Interviewer: The target is a DUF4327 family protein from Oscillatoriales: MTQQVIHPMVKMQRQVRSLVESNLIKPSDSLWKIALLYGDEWPHWKKELLEFGFTTQDPISDLLAVEAWEEE

The starting antibody Fv, numbered sequentially along each chain, is: VH: QVQLQESGPGLVKPSQTLSLTCSFSGFSESEGAFIAGWIRQPSGKGLEWLAHINFLDKKAYNPSLKSRLTISKDTSKNQVSLKITSVTAADTAVYFCARGDLRLDLKFDWGQGTLVTVSS VL: DIQMTQSTSSLSASVGDRVTITCRASQDIYNLLSWYQQKPGKAVKLLIYYASSLQSGVPSRFSGSGSGTDYTLTISSLQQEDFATYFCLQYDDMPFTFGQGTKLEIK

Predicted starting complex, target first:
Amino acid sequence: MTQQVIHPMVKMQRQVRSLVESNLIKPSDSLWKIALLYGDEWPHWKKELLEFGFTTQDPISDLLAVEAWEEE
Amino acid sequence: QVQLQESGPGLVKPSQTLSLTCSFSGFSESEGAFIAGWIRQPSGKGLEWLAHINFLDKKAYNPSLKSRLTISKDTSKNQVSLKITSVTAADTAVYFCARGDLRLDLKFDWGQGTLVTVSS
Amino acid sequence: DIQMTQSTSSLSASVGDRVTITCRASQDIYNLLSWYQQKPGKAVKLLIYYASSLQSGVPSRFSGSGSGTDYTLTISSLQQEDFATYFCLQYDDMPFTFGQGTKLEIK
Repeated sequence: MTQQVIHPMVKMQRQVRSLVESNLIKPSDSLWKIALLYGDEWPHWKKELLEFGFTTQDPISDLLAVEAWEEE
Repeated sequence: QVQLQESGPGLVKPSQTLSLTCSFSGFSESEGAFIAGWIRQPSGKGLEWLAHINFLDKKAYNPSLKSRLTISKDTSKNQVSLKITSVTAADTAVYFCARGDLRLDLKFDWGQGTLVTVSS
Repeated sequence: DIQMTQSTSSLSASVGDRVTITCRASQDIYNLLSWYQQKPGKAVKLLIYYASSLQSGVPSRFSGSGSGTDYTLTISSLQQEDFATYFCLQYDDMPFTFGQGTKLEIK
């Protein structure tokens, strides 16, 4: 079994998925709602999401559907 | 319905630490993805967002004031607190707390404000 | 930081007038904007959230519109109790920032 370097966005995606599974946020909520999860780290994560092609109005379910986080 | 009440010292001398507490009710921590924070307004001037803290204890601070601000929460008491160190007359303002809930479209509810005066 | 600009600092109007108050953001805020009413000695009151959604208990004479960087609060028929200061808040990005406020005064 080869050890794989986990893309930083995979860690964020897993955290968001856990919050959805706990019913603290909904998959239909916009990505903006996760802004408040990261406090002062949000400007960085917002930039990463926008560069990957998301908007802050996209649903969380779109983030959760990403299967590969390749550099563009 | 969330109810918010600010509590503060009224008068603080320059160079001291200003401590504020916001008490709120009408929510459950186990049910809420909440954010709570502080806004101030000097007399006759604009509003300034100071800091906020969320249900995961993640914090954000106004960069211009970050070195003097500490926000914290006490979930068992339904309280959020703010400290401002090394106060000057420029910190004289009405201080408001506010709360939003991510599950409910994040409508911010505000307290009625508490005046803090910094005077020698 | 996202700057919010309300270009008009005060307005004079009469009961029954239609009033518009504008707010401009320094960048797209994706309709993450609220309008608030402030009166001396009173709690700040939320009027509009998500740019155009009316808060429960707010009279239907209040409405919000706009997108991108330009947003408007409209009062369709001004009432005596509407004389107050109105400000916008963007909550797209931290720190949350406010417009300077527009004071609506009786003519």

Designer: All structures and binding outcomes here are computed, not measured.

Interviewer: The first round is HC N54Q/L102P/D105E. HC N54 hydrogen-bonds to target L36's backbone, HC L102 contacts target K33 and L36, and HC D105 salt-bridges to K33. How does binding change?

Designer: Predicted binding erodes sharply, and no reliable complex emerges. Proline may distort CDR-H3, but the swaps' effects are inseparable. The starting antibody remains the working design.

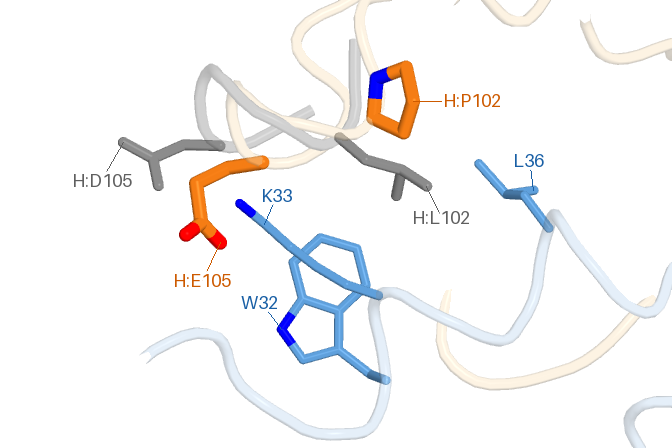
HC L102P/D105E near target W32, K33 and L36, with old side chains gray, new ones orange and target residues blue. Dashes in these pictures mark polar contacts in a single prediction; the text counts only contacts that most of the models share.

Interviewer: With unprefixed residues always meaning the target's, take HC F55L/K58A/R103S. HC F55 meets L24 and L37, HC K58 meets L37, and HC R103 meets L24. What happens to complex formation?

Designer: It is predicted to be essentially unaffected, so nothing carries forward. The leucine keeps L24, the alanine reaches Y38, and the serine only grazes the target. This patch seems to tolerate smaller side chains.

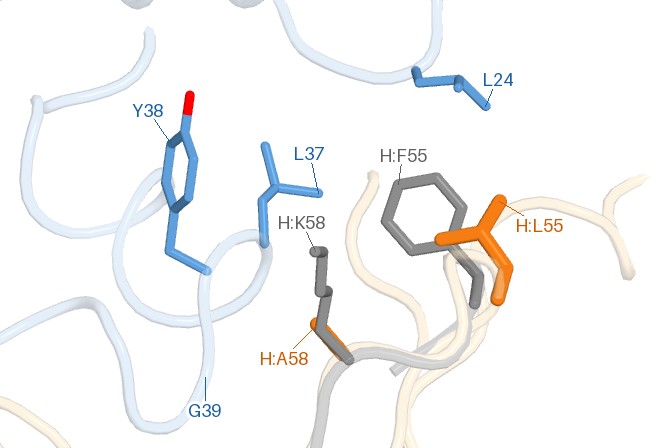
HC F55L/K58A near L24, L37, Y38 and G39.

Interviewer: HC A33 brushes L24, HC L106 lies against W32 and L36, and LC F96 against L36. What does HC A33N/L106I with LC F96S do to affinity?

Designer: It greatly reduces predicted affinity, leaving no dependable placement, and is dropped. Disturbing the hydrophobic cover around L36 is a possible cause.

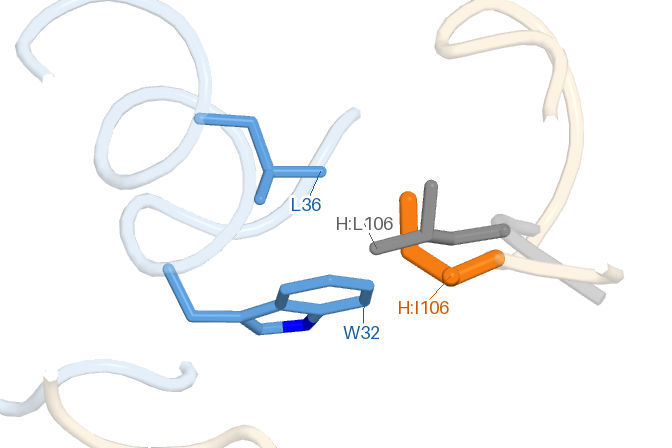
HC L106I beside W32 and L36.

Interviewer: HC Y61 and LC Y30 make backbone hydrogen bonds with D40 and Q57 respectively, and LC D92 salt-bridges to K46. Does HC Y61W with LC Y30L/D92T give a stronger partner?

Designer: No, an equivalent one in the predictions, so the working design stands. Tryptophan rests on D40, while leucine skims T56 and threonine skims W42 and K46. Those polar links appear dispensable here.

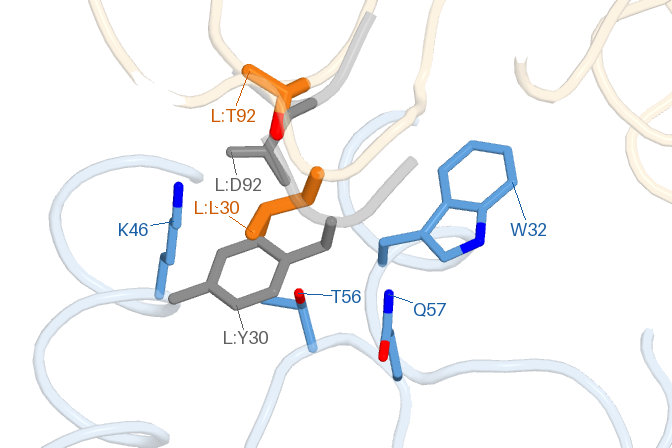
LC Y30L/D92T near W32, K46, T56 and Q57.

Interviewer: HC L102 touches K33 and L36, while LC Y50 has no lasting contact. Does HC L102M with LC Y50S weaken binding?

Designer: Not weaker, just equivalent as modelled, and neither stays. Methionine keeps the backbone bond to K33 and contacts L36 and L37, plausibly standing in for leucine. The serine remains unengaged.

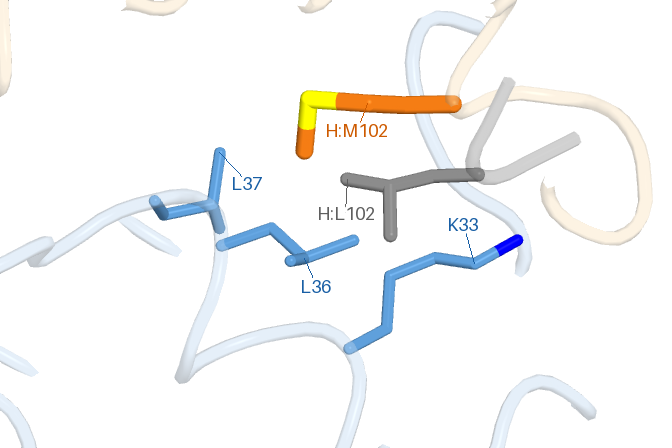
HC L102M beside K33, L36 and L37.

Interviewer: Now HC F55L with LC Y91V/D93A. HC F55 covers L24 and L37, LC Y91 meets W32, and LC D93 brushes W42, P43 and K46. Beneficial, detrimental or neutral?

Designer: Predicted detrimental, with the binding geometry unresolved, so we discard it. HC F55L was tolerated in other company, which tentatively points to the CDR-L3 swaps.

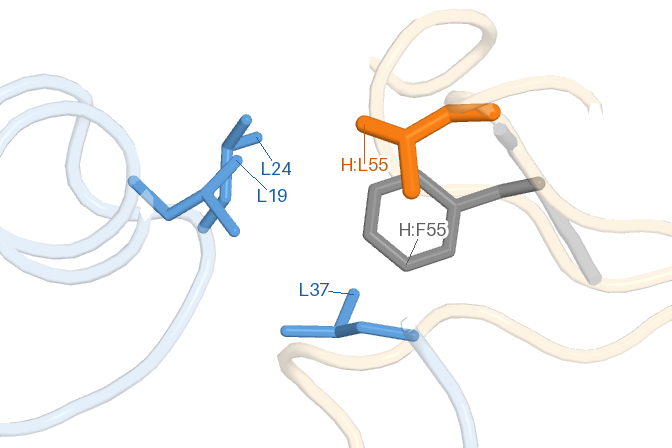
HC F55L near L19, L24 and L37.

Interviewer: How does HC L106V alone, at the CDR-H3 contact with W32 and L36, change binding?

Designer: It leaves predicted binding about as is, and leucine stays. Valine reaches both residues, so a smaller hydrophobic group apparently suffices.

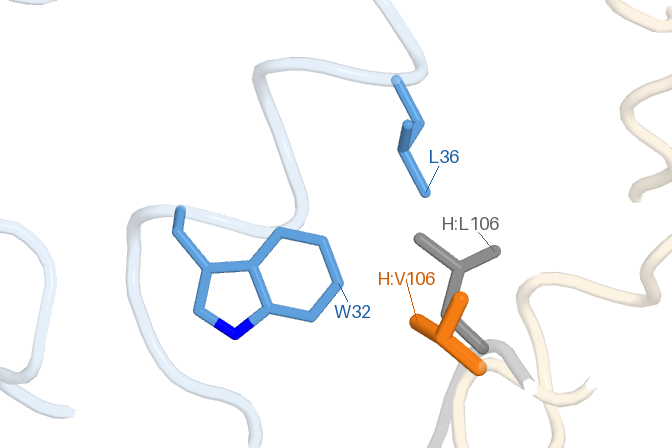
HC L106V beside W32 and L36.

Interviewer: HC N54R/L106I replaces the asparagine bonded to L36's backbone and the leucine against W32 and L36. What is the outlook for complex formation?

Designer: It is predicted to be strongly disfavored, with no credible arrangement, and we keep neither. Arginine may be too long for that close backbone contact, though isoleucine also featured in an earlier loss.

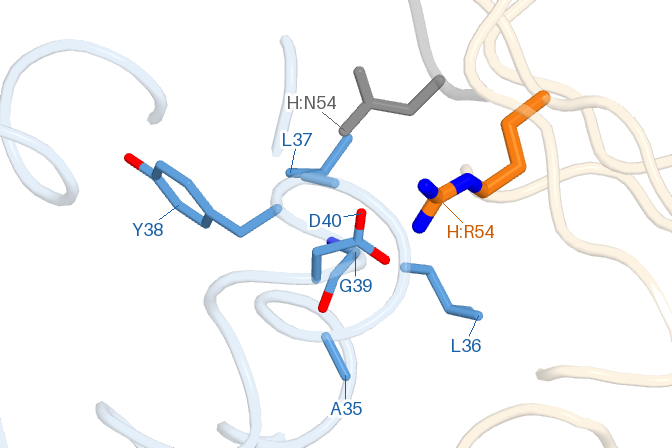
HC N54R near the target stretch from A35 to D40.

Interviewer: LC M94, in CDR-L3, touches L36 and G39. What does LC M94Y do to affinity?

Designer: It raises predicted affinity and joins the working design. Tyrosine lies against A35, G39 and W42 and hydrogen-bonds to A35's backbone, so a ring with a polar tip seems to suit this spot. Backbone bonds also appear from HC L104 to K33 and LC D92 to W32.

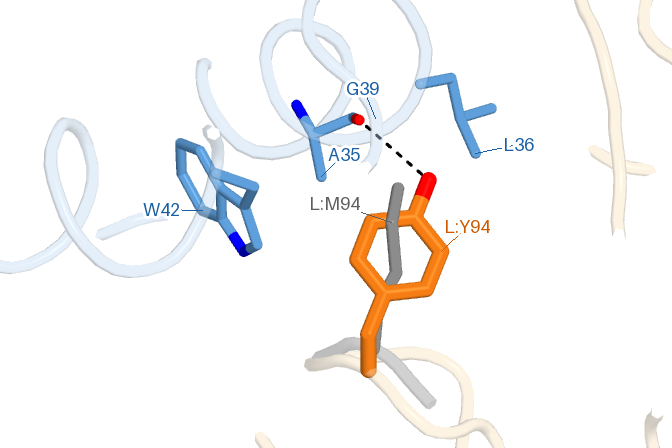
LC M94Y among A35, L36, G39 and W42.

Interviewer: HC K58 now contacts L37 and Y38 and salt-bridges to E41. Does HC K58L make a stronger partner?

Designer: No, a weaker one by prediction, so lysine stays. Leucine cannot pair with E41 and only grazes L37 and Y38, and the newly gained hydrogen bonds vanish. Charge probably matters more now than when alanine was tolerated, before this bridge appeared.

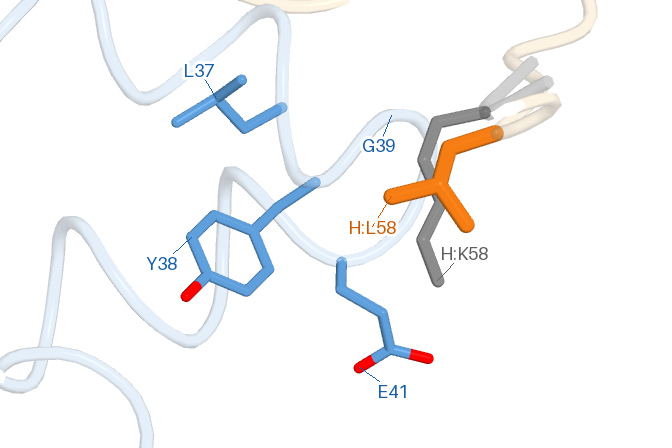
HC K58L near L37, Y38, G39 and E41.

Interviewer: HC F55 covers L19, L24 and L37, LC Y91 engages W32, and LC Y94 holds A35, G39 and W42. Does HC F55P with LC Y91E/Y94R weaken binding?

Designer: Yes, predicted binding is far weaker, with no trustworthy complex, and the set is dropped. Losing the helpful tyrosine at LC 94 or constraining CDR-H2 with proline could be responsible.

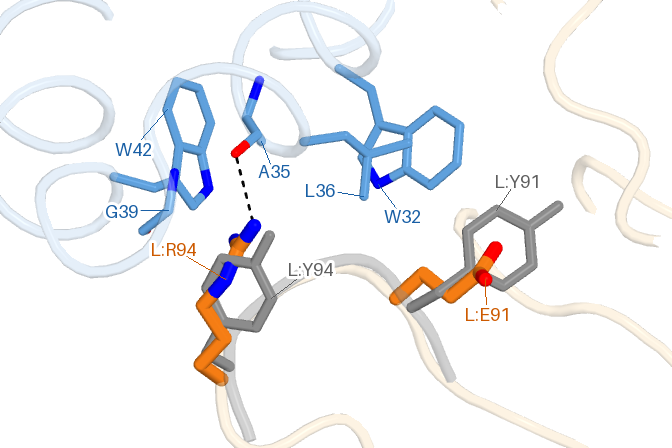
LC Y91E/Y94R near W32, A35, L36, G39 and W42.

Interviewer: HC L56, in CDR-H2, only brushes L37. Which label fits HC L56G?

Designer: Detrimental in the predictions, so leucine stays. Glycine makes no lasting contact, and the bonds from HC N54 to L37's backbone and LC D92 to W32 disappear. Added flexibility may loosen the loop.

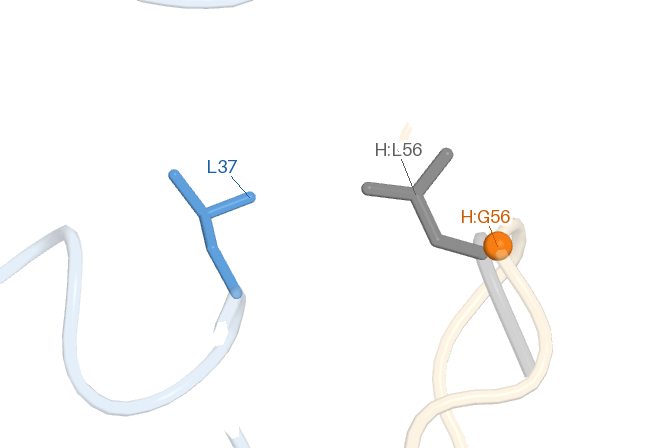
HC L56G near L37.

Interviewer: LC Y50 now hydrogen-bonds to Q57, and LC F96 lies against L36. How does LC Y50F/F96E change binding?

Designer: It erodes predicted binding and is set aside. Phenylalanine still touches Q57 but lacks the bonding hydroxyl, and glutamate hardly reaches L36. Charge beside that leucine is probably unwelcome, though either swap could contribute.

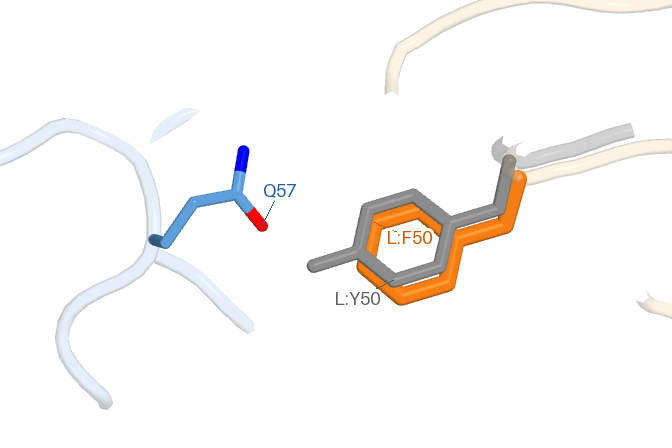
LC Y50F beside Q57.

Interviewer: HC A33, in CDR-H1, now rests against L24. What does HC A33W mean for complex formation?

Designer: It is predicted to be disfavored, so alanine stays. Tryptophan still meets L24, but the bonds from HC L104 to K33 and LC Y94 to A35 go. Its bulk may shift the whole fit.

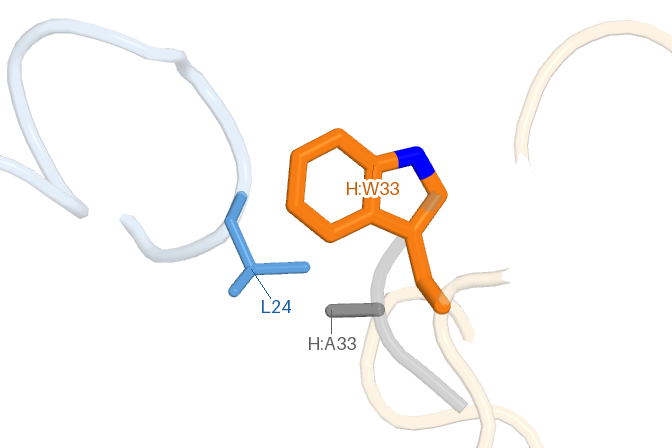
HC A33W beside L24.

Interviewer: HC A60 sits against G39, and LC Y91 contacts W32 through side chain and backbone. What does HC A60R with LC Y91N do to affinity?

Designer: It reduces predicted affinity severely, with no convincing placement, and both are dropped. Arginine may crowd the close approach to G39, but its effect is not isolated.

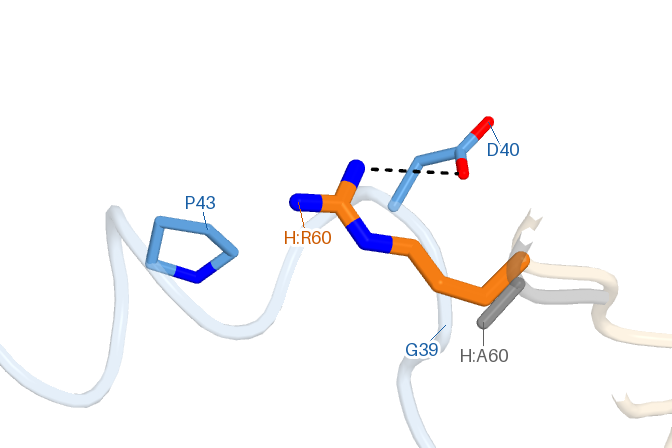
HC A60R near G39, D40 and P43.

Interviewer: LC Y30 engages Q57, and LC F96 touches L36. Does LC Y30D/F96Y give a stronger partner?

Designer: No, a weaker one as computed, so the working design holds. Aspartate keeps Q57 and adds a hydrogen bond to T56, and tyrosine keeps L36. However, backbone bonds from LC Y91 and LC D92 to W32 are lost, suggesting CDR-L3 shifts.

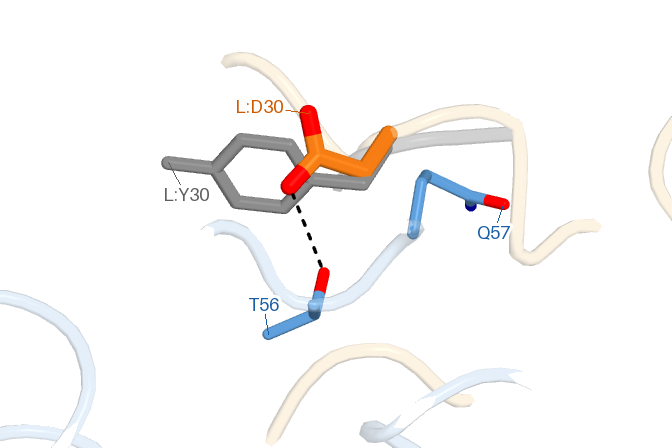
LC Y30D near T56 and Q57.

Interviewer: HC L102 bonds to K33 through its backbone and touches L36. LC D92 bonds likewise to W32 and salt-bridges to K46. Does HC L102I with LC D92Y weaken binding?

Designer: Not weaker; it is predicted stronger, and both carry forward. The backbone bonds survive, and isoleucine contacts K33, L36 and L37. Tyrosine trades the salt bridge for contact with W32 and T56, hydrogen-bonding to the latter. Broader packing may explain the gain, though neither swap earns sole credit.

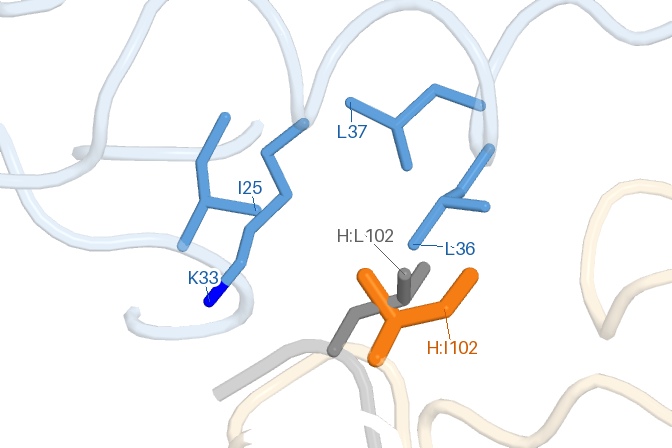
HC L102I among I25, K33, L36 and L37.

Interviewer: HC I35 touches L36, while LC L32 and LC Y91 both lie against W32. Which label fits HC I35L with LC L32H/Y91E?

Designer: Predicted beneficial, and all are kept. Histidine retains W32 and adds a hydrogen bond to Q57, and HC R103 gains a backbone bond to K33. Leucine only skims L36, and glutamate keeps just the backbone bond to W32. The new bonds may outweigh the lost packing. LC Y91E was also in a losing set, so context evidently matters.

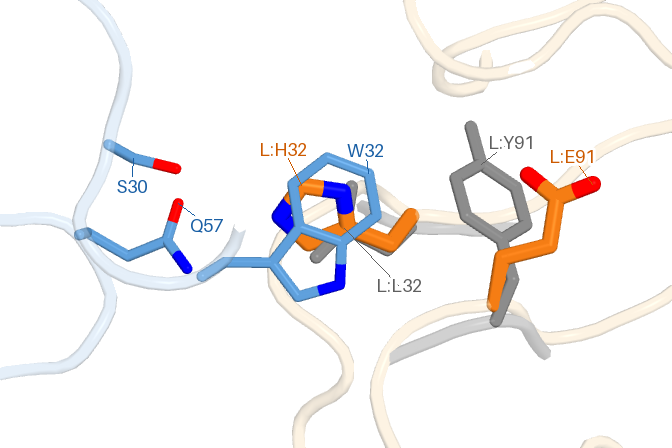
LC L32H/Y91E near S30, W32 and Q57.

Interviewer: Which design comes out best overall?

Designer: This last one, with HC I35L/L102I and LC L32H/Y91E/D92Y/M94Y. It has a confidently modelled interface and is predicted to bind far better than the start: VH: QVQLQESGPGLVKPSQTLSLTCSFSGFSESEGAFLAGWIRQPSGKGLEWLAHINFLDKKAYNPSLKSRLTISKDTSKNQVSLKITSVTAADTAVYFCARGDIRLDLKFDWGQGTLVTVSS VL: DIQMTQSTSSLSASVGDRVTITCRASQDIYNHLSWYQQKPGKAVKLLIYYASSLQSGVPSRFSGSGSGTDYTLTISSLQQEDFATYFCLQEYDYPFTFGQGTKLEIK

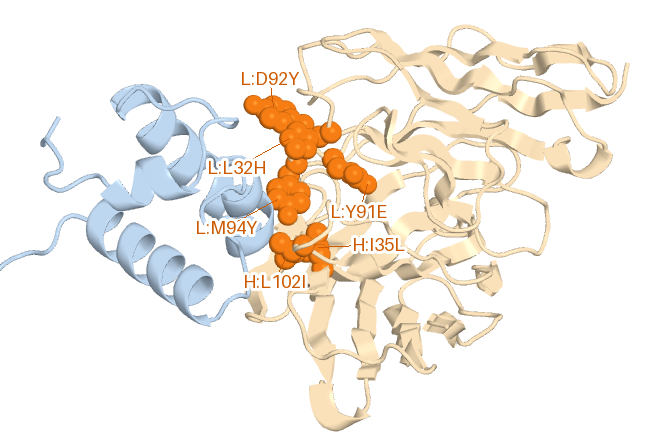
The final complex, with the target pale blue, the binder pale orange and changed side chains as orange spheres.

Interviewer: What does this target want from a binder?

Designer: The predictions favor hydrophobic cover of its exposed leucines, with HC F55 over L19, L24 and L37, and aliphatic side chains at HC 102 and HC 106 against L36. Around that core they favor rings that also hydrogen-bond: LC Y94 at A35 and W42, the clearest single gain, LC Y92 at W32 and T56, and LC H32 at W32 and Q57.

They also favor keeping HC N54 against the backbone of L36 and L37, the binder's backbone bonds to W32, K33 and D40, and positive HC K58 opposite E41. They disfavor great bulk at HC 33 and glycine at HC 56. With less certainty, since these came in combinations, they argue against prolines in the contact loops, longer side chains at HC 54 or HC 60, and polar replacements for LC F96.